# Side-chain replacements in an antibody Fv against a DUF995 protein

The target was a DUF995 domain-containing protein from Paracoccaceae.

Target sequence: MRISFLAFLLTAATLAAAEETPVSTETFRAYAEGWTLYFEEDGEPFGAEAFRRDGTVTWKPEGGPCIDGVWGGDETGRICFLYPEAMACWRITRDGDGKIARMEDGSLEIRIVGRDRRPLVCGDEPAI

Starting Fv, numbered sequentially along each chain: VH: DVQLQESGPSLVKPSQTLSLTCSVTGDLMFPPALSWIRKFPGNRLEYMGYVFYNDNAFYNPSLKSRISITRDTSKNQYYLDLNSVTTEDTATYYCANIGLEYWGQGTLVTVSA VL: DIVLTQSPATLSVTPGNSVSLSCRASQSIYESLHWYQQKSHESPRLLIKYASTLESGIPSRFRGRGRGTRFRLSINSVETEDFGMYFCQQDKKFPFTFGGGTKLEIK

Here is the predicted structure of the unmutated complex.
Amino acid sequence: MRISFLAFLLTAATLAAAEETPVSTETFRAYAEGWTLYFEEDGEPFGAEAFRRDGTVTWKPEGGPCIDGVWGGDETGRICFLYPEAMACWRITRDGDGKIARMEDGSLEIRIVGRDRRPLVCGDEPAI
Amino acid sequence: DVQLQESGPSLVKPSQTLSLTCSVTGDLMFPPALSWIRKFPGNRLEYMGYVFYNDNAFYNPSLKSRISITRDTSKNQYYLDLNSVTTEDTATYYCANIGLEYWGQGTLVTVSA
Amino acid sequence: DIVLTQSPATLSVTPGNSVSLSCRASQSIYESLHWYQQKSHESPRLLIKYASTLESGIPSRFRGRGRGTRFRLSINSVETEDFGMYFCQQDKKFPFTFGGGTKLEIK
Repeated sequence: MRISFLAFLLTAATLAAAEETPVSTETFRAYAEGWTLYFEEDGEPFGAEAFRRDGTVTWKPEGGPCIDGVWGGDETGRICFLYPEAMACWRITRDGDGKIARMEDGSLEIRIVGRDRRPLVCGDEPAI
Repeated sequence: DVQLQESGPSLVKPSQTLSLTCSVTGDLMFPPALSWIRKFPGNRLEYMGYVFYNDNAFYNPSLKSRISITRDTSKNQYYLDLNSVTTEDTATYYCANIGLEYWGQGTLVTVSA
Repeated sequence: DIVLTQSPATLSVTPGNSVSLSCRASQSIYESLHWYQQKSHESPRLLIKYASTLESGIPSRFRGRGRGTRFRLSINSVETEDFGMYFCQQDKKFPFTFGGGTKLEIK
């Protein structure tokens, strides 16, 4: 007669997954530098951004041309991107294994869904 | 900790080029771009343009092709050139970081014959 | 260009009273609206970023609100140091633009 009752192991993991936590500038820099990050909005491809160690970036919106820019962050965790005709600032949070970026102007929420070391393929290719 | 300071002539004749320098103490790393803004008599502010990390600059279309913004990173200096000035270019000129959080003290430039 | 229209052009107030300043955008800029103060012979001073976020070192009597096309700056219990010009500014779309300003003056 042995009845082993181990709800004990089932309860430990749920608290960490339920709550978003802020990602600092330092943590995001370590995550992004040297990588290409891939983004989705509402489960649909949104674009990709290549991060270089000198603070330069290349943004490729889904279905659009590459756009070169720069980025940085402050001590409060505000992450800003500057492109030729636009500036966008974001807050990053960790949501379980994923990351959510919310534009500070309230216009947009996107997810970081992956990263790799591959360079972006930009739209300077000749017409067929 | 960032300080910006504009310098240049206070009087420029019509049809000449207005040339100003912004000297930066400290680091504009976030993001590394510098803006020029001017304030006309009557308190109207105009964003003139900015110069970007690799010497690319972007200009308010209202200035057409009269404006040039450049930089010298070895001196931590940024430059404004405005060609073919008229009395309508009389204003206080400011440099600021791209986020407009840090401003120079401003320099009044009068365009007069 | 995105036009920012500030009203009123001039606002007279007795110190200790509260005021509210308006800024209206010609199209939605979401919360990409920032507020500046400029006193005589001084450079503009950033007060509020992103419609409502108070900058470090700015007194809590300043409060911003709004989203889209309509924005307000409130000053609770105006102090003598608050008199001067107030500008709204947008950076949602280039070229970045400023409102025409509101002059806050002693009554």

Every structure was predicted, and every binding outcome was inferred from those models rather than measured.

## 1. VH Phe58→Ala

VH Phe58, in CDR-H2, rested against target Pro84. Replacing it with alanine gave a predicted gain, and this candidate became the baseline, the best design so far and the basis for the next replacement. The alanine touched target Glu85, while VH Tyr50 gained a hydrogen bond to the backbone of target Ala86. Removing the ring may have let this stretch of the target settle closer.

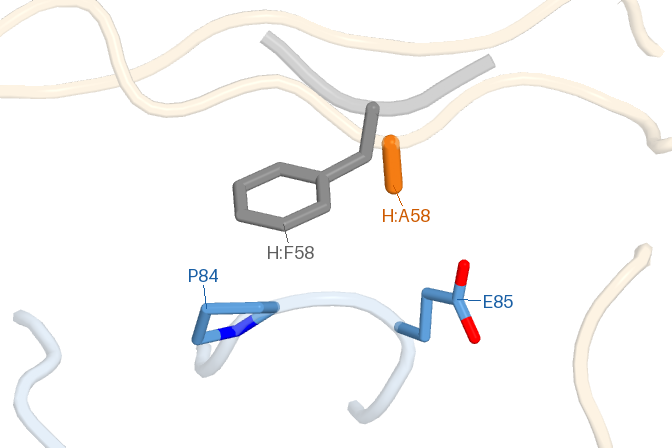
VH Phe58→Ala near target Pro84 and Glu85, with the old side chain gray, the new one orange and target residues blue. Here and below, any dashes link polar atoms that lie close in one sampled model; the description keeps to bonds found in a majority of the models.

## 2. VH Phe52→Leu

Leucine replaced VH Phe52, a CDR-H2 residue lying against target Leu82, Tyr83 and Pro84. Computed binding went down, so phenylalanine stayed. Leucine reached target Val70 but left Pro84, and VH Tyr53 lost contact with target Thr56. A flat ring probably covered this largely nonpolar patch better than a branched chain.

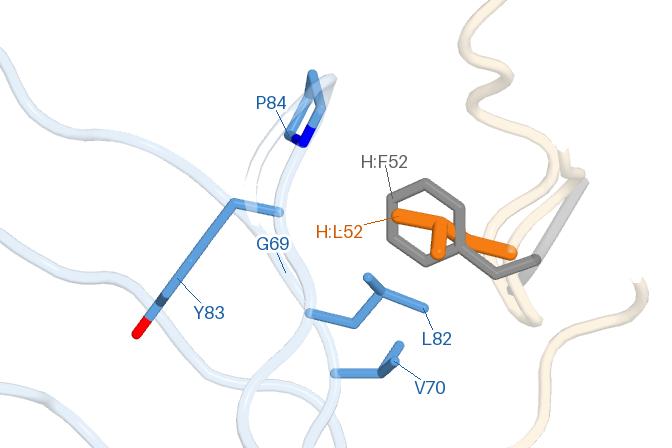
VH Phe52→Leu with target Val70, Leu82, Tyr83 and Pro84.

## 3. VL Tyr50→Arg

In CDR-L2, VL Tyr50 leaned on target Glu104 and Asp105. Changing it to arginine produced a predicted loss, and the baseline stood. Arginine formed a salt bridge with target Glu104 but also approached target Arg78 and Arg91. Repulsion from these, together with loss of the ring, may have outweighed the new pairing.

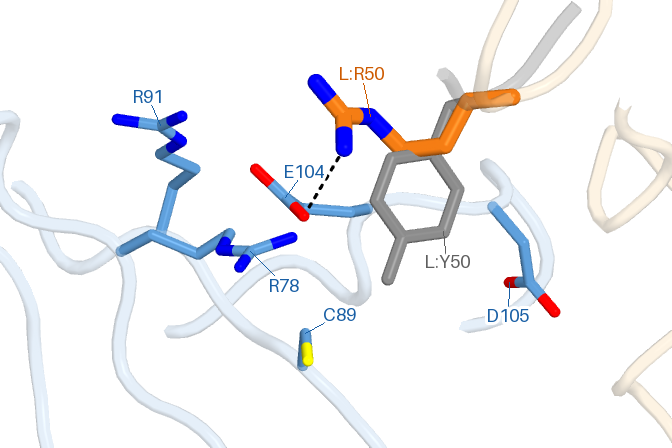
VL Tyr50→Arg among target Arg78, Arg91, Glu104 and Asp105.

## 4. VL Tyr50→Glu

The same tyrosine, beside target Glu104 and Asp105, was next changed to glutamate. Computed binding fell sharply, and the candidate was discarded. Glutamate still touched both residues, but placed its negative charge near that of target Glu104, a likely source of repulsion. VL Asp91 also lost contact with target Met87.

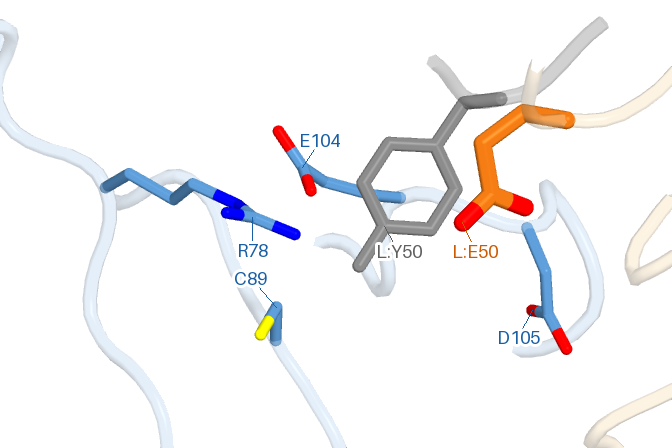
VL Tyr50→Glu with target Arg78, Cys89, Glu104 and Asp105.

## 5. VH Met29→Ile

VH Met29 in CDR-H1, which only grazed target Glu75, became isoleucine. Predicted binding was essentially unchanged, and methionine was retained. Isoleucine made no consistent contact, suggesting that neither side chain contributed much in this loop arrangement.

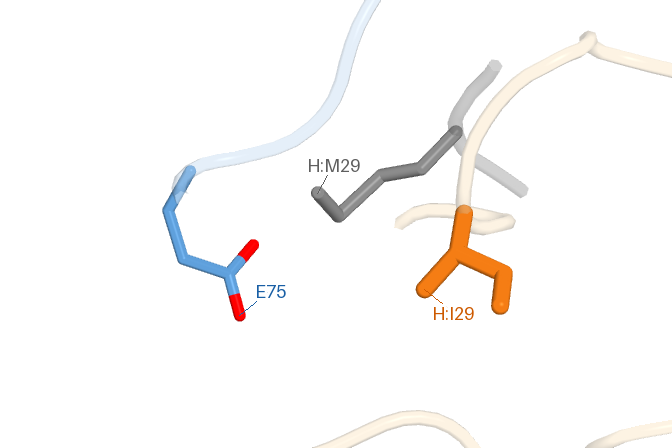
VH Met29→Ile near target Glu75.

## 6. VH Tyr50→Asp

VH Tyr50 in CDR-H2 lay against target Leu82 and hydrogen-bonded to the backbone of target Tyr83, Glu85 and Ala86. Substituting aspartate caused a large predicted loss and was not carried forward. Aspartate merely brushed target Pro84, and VL Asp91 parted from target Met87. The short side chain apparently could neither cover the leucine nor reach the backbone.

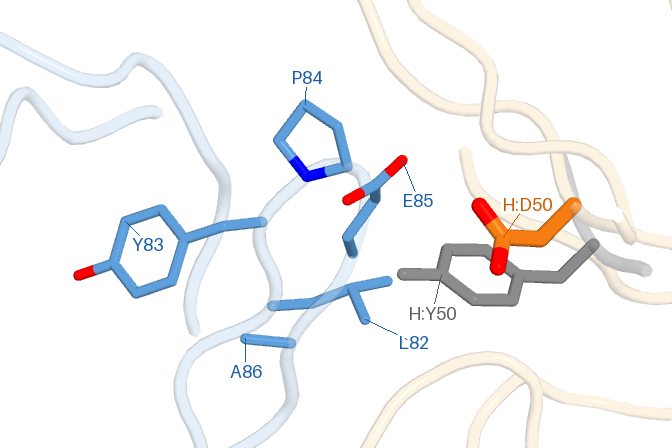
VH Tyr50→Asp beside target Leu82 through Ala86.

## 7. VL Ile29→Tyr

This candidate placed tyrosine at VL Ile29, a CDR-L1 residue in marginal contact with target Asp105. Computed binding dropped steeply, so isoleucine remained. Tyrosine was equally peripheral, but framework residue VL Arg67 lost its hydrogen bond to the backbone of target Gly106. The bulkier ring may have disturbed the loop, although the contacts alone did not explain so large a loss.

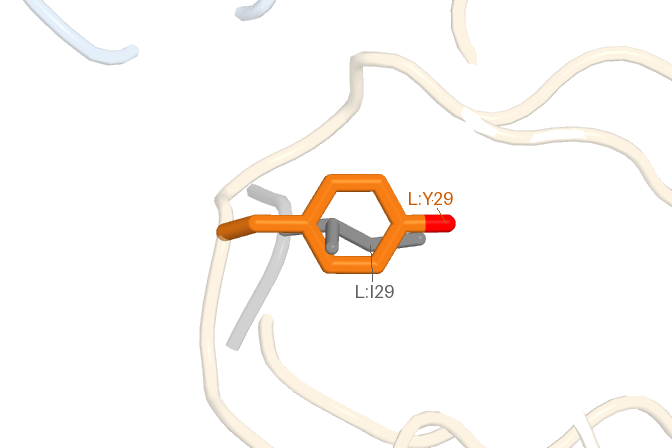
Close-up of VL Ile29→Tyr, with no target residue near enough to be drawn.

## 8. VL Phe94→Pro

Proline replaced VL Phe94, which sat against target Glu85 from CDR-L3. A large predicted loss followed, leaving the baseline in place. Proline scarcely reached the glutamate, and VH Ala58 lost contact with it. VH Tyr50 exchanged its backbone hydrogen bonds at target Glu85 and Ala86 for a bond at Pro84. The VL ring thus seemed to help position this target segment against VH.

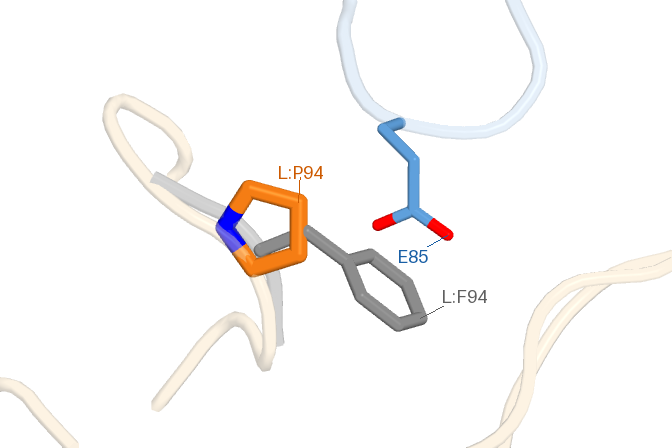
VL Phe94→Pro beside target Glu85.

## 9. VL Tyr30→Phe

VL Tyr30 in CDR-L1 contacted target Asp105 and Ser107, and phenylalanine removed only its hydroxyl. Computed binding held about level, and the baseline kept tyrosine. Both contacts survived, implying that the hydroxyl added little.

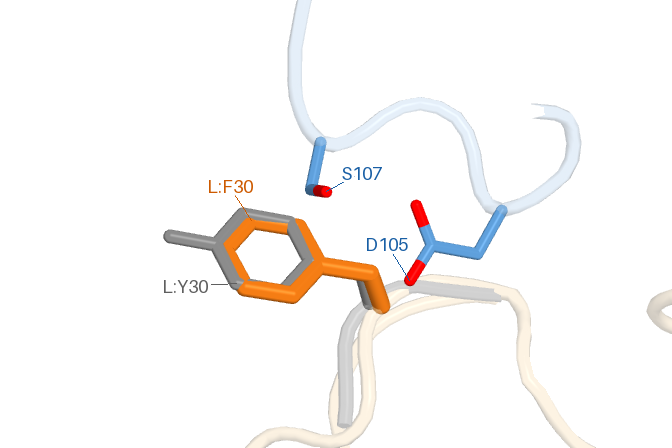
VL Tyr30→Phe with target Asp105 and Ser107.

## 10. VL Tyr50→Asn

Neutral asparagine took the place of VL Tyr50, the ring against target Glu104 and Asp105. The result was a predicted loss, and tyrosine stayed. Asparagine only skimmed those residues. Since it introduced no charge, the ring's packing probably mattered in its own right.

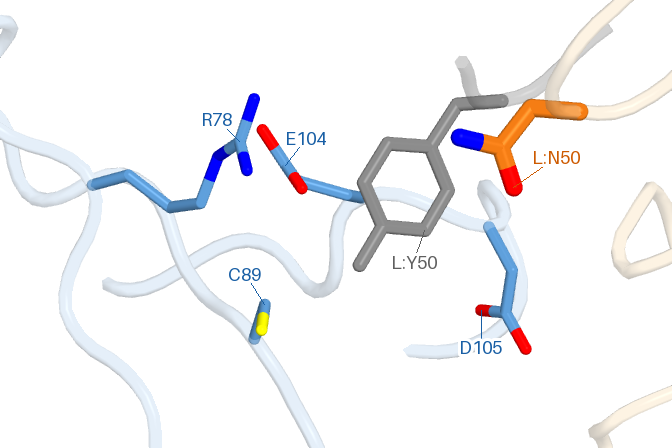
VL Tyr50→Asn with target Arg78, Cys89, Glu104 and Asp105.

## 11. VH Tyr53→Lys and VH Ile98→Pro

Lysine replaced VH Tyr53, which touched target Thr56 and Val70 from CDR-H2, and proline replaced VH Ile98, which touched target Leu82 and Met87 from CDR-H3. Computed binding went up, and both entered the baseline. Lysine hydrogen-bonded to the backbone of target Asp54. Proline kept the contact with target Leu82, while VL Phe96 now met target Met87. Either the polar bond or the repacking could have helped, but neither replacement was tested alone.

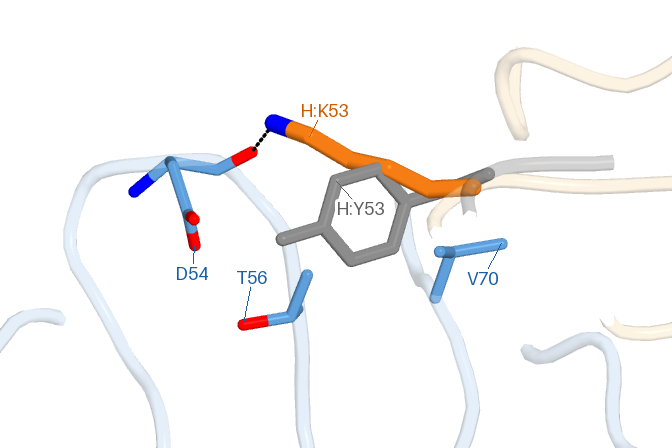
VH Tyr53→Lys with target Asp54, Thr56 and Val70.

## 12. VH Tyr50→Leu

In the new baseline, VH Tyr50 covered target Leu82 and bonded to the backbone of target Tyr83 and Ala86. With leucine there, computed binding fell a long way, and the candidate was dropped. Leucine preserved the nonpolar contact but could not make the hydrogen bonds, and several other contacts shifted. As with aspartate, the likely deficit was a hydroxyl held far enough out to reach the backbone.

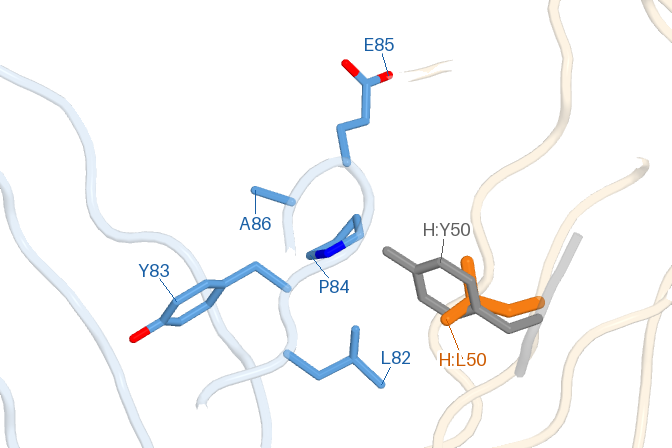
VH Tyr50→Leu beside target Leu82 through Ala86.

## 13. VH Phe52→Tyr

VH Phe52, now spanning target Gly69, Val70, Leu82, Tyr83 and Pro84, was changed to tyrosine. The prediction hardly moved, so the baseline stood. Tyrosine kept these contacts except Pro84, consistent with a preference for an aromatic ring. VH Lys53 lost its bond to target Asp54 and VL Phe96 left target Met87, without evident net cost.

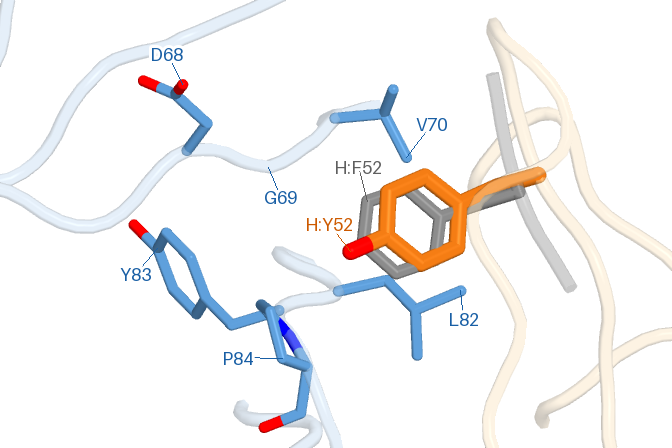
VH Phe52→Tyr with target Gly69, Val70, Leu82, Tyr83 and Pro84.

## 14. VL Ser32→Arg and VL Tyr50→Gly

VL Ser32 in CDR-L1, hydrogen-bonded to target Asp105, became arginine, while VL Tyr50, against target Glu104 and Asp105, became glycine. The pair brought a large predicted loss, and neither was kept. Arginine touched target Asp105 and bonded to the backbone of target Met87, whereas glycine made no lasting contact. VL Glu31 lost its backbone hydrogen bond with target Asp105, and VL Lys92 lost its salt bridge to that aspartate and its bond to target Ser107. Disruption of this network was a plausible cause, though the two replacements' shares could not be separated.

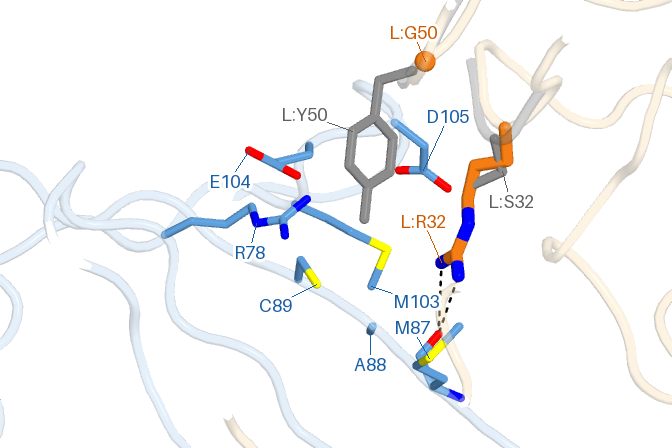
VL Ser32→Arg and VL Tyr50→Gly with target Arg78, Met87, Glu104 and Asp105.

## 15. VH Pro32→Gly

Glycine replaced VH Pro32, a CDR-H1 residue that lightly brushed target Val70 and Trp71. A predicted gain made this candidate the baseline. Glycine itself had no stable contact, but VH Met29 moved onto target Gly72, Gly73 and Cys80, while VH Phe30 left target Gly72 through Asp74. Exchanging rigid proline for flexible glycine probably allowed the loop to seat its hydrophobic side chains differently.

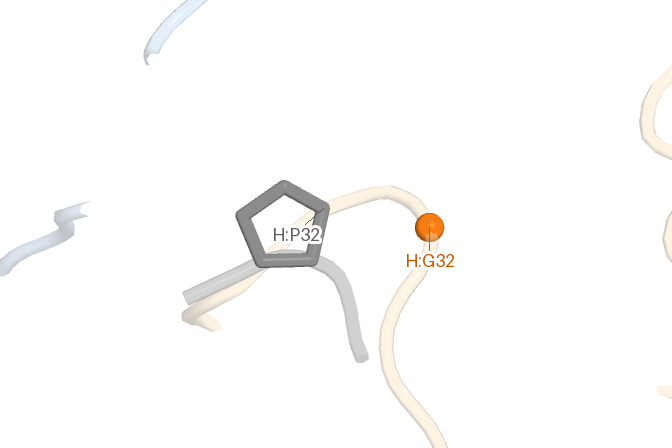
VH Pro32→Gly, with the old binder laid onto the new pose and no target residue near enough to be drawn.

## 16. VL Ser32→Tyr

VL Ser32, still hydrogen-bonded to target Asp105, was changed to tyrosine. Computed binding went down sharply, and serine was retained. Tyrosine touched the aspartate without bonding to it, and VL Glu31 and VL Tyr50 both lost their hold on it, although VL Arg67 gained a bond to its backbone. A bulky residue here, like arginine earlier, probably crowded a closely fitted polar site.

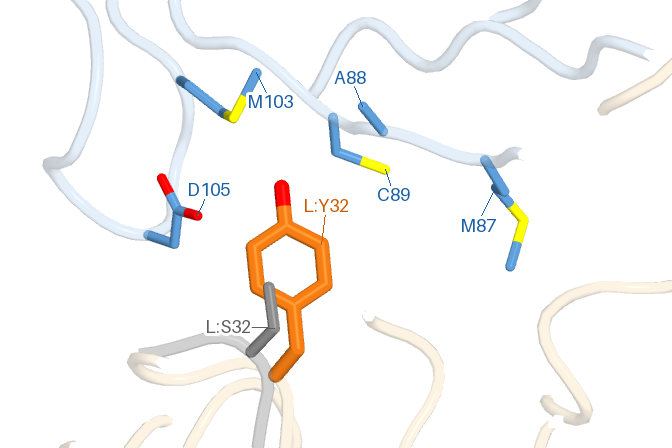
VL Ser32→Tyr with target Met87, Cys89, Met103 and Asp105.

## The resulting design

Candidate 15 was the best overall, with a large predicted gain over the start and a confidently modelled interface. It carried Pro32→Gly, Tyr53→Lys, Phe58→Ala and Ile98→Pro, all in VH.

Final Fv: VH: DVQLQESGPSLVKPSQTLSLTCSVTGDLMFPGALSWIRKFPGNRLEYMGYVFKNDNAAYNPSLKSRISITRDTSKNQYYLDLNSVTTEDTATYYCANPGLEYWGQGTLVTVSA VL: DIVLTQSPATLSVTPGNSVSLSCRASQSIYESLHWYQQKSHESPRLLIKYASTLESGIPSRFRGRGRGTRFRLSINSVETEDFGMYFCQQDKKFPFTFGGGTKLEIK

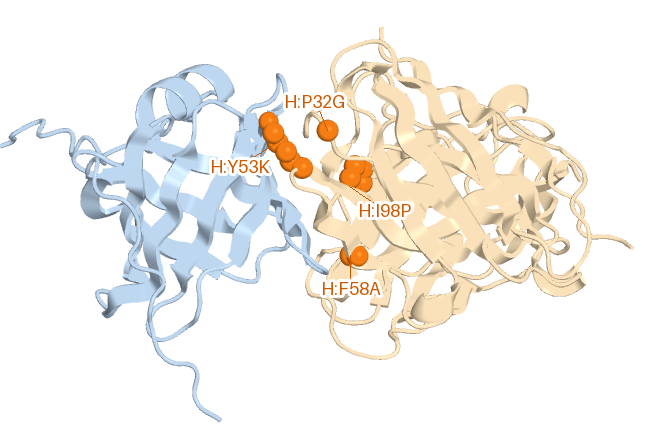
The final complex, with the target pale blue, the binder pale orange and side chains that differ from the start as orange spheres.

## What the predictions favored

Around target Leu82, the predictions favored aromatic packing combined with backbone hydrogen bonds. VH position 50 needed tyrosine's reach and hydroxyl, VH position 52 accepted phenylalanine or tyrosine, and VL Phe94 supported target Glu85. Small residues were preferred at VH positions 58 and 32. With glycine at the latter, VH Met29 covered target Gly72 through Asp74, and VH Phe30 lay on a hydrophobic patch including target Val70, Trp71, Leu82 and Met87. VH Lys53 and VH Pro98 were favored as a pair, the lysine forming a salt bridge with target Asp54 in the final model.

Around target Asp105, the models favored an intact polar network: small VL Ser32, the backbone of VL Glu31 and positively charged VL Lys92. Beside it belonged tyrosine at VL position 50 and either tyrosine or phenylalanine at VL position 30.

The replacements to avoid, by these predictions, were bulkier residues at VL positions 29 and 32, either charge at VL position 50, where the target presented both acidic and basic groups, and removal of the rings at VH positions 50 and 52 or VL positions 50 and 94.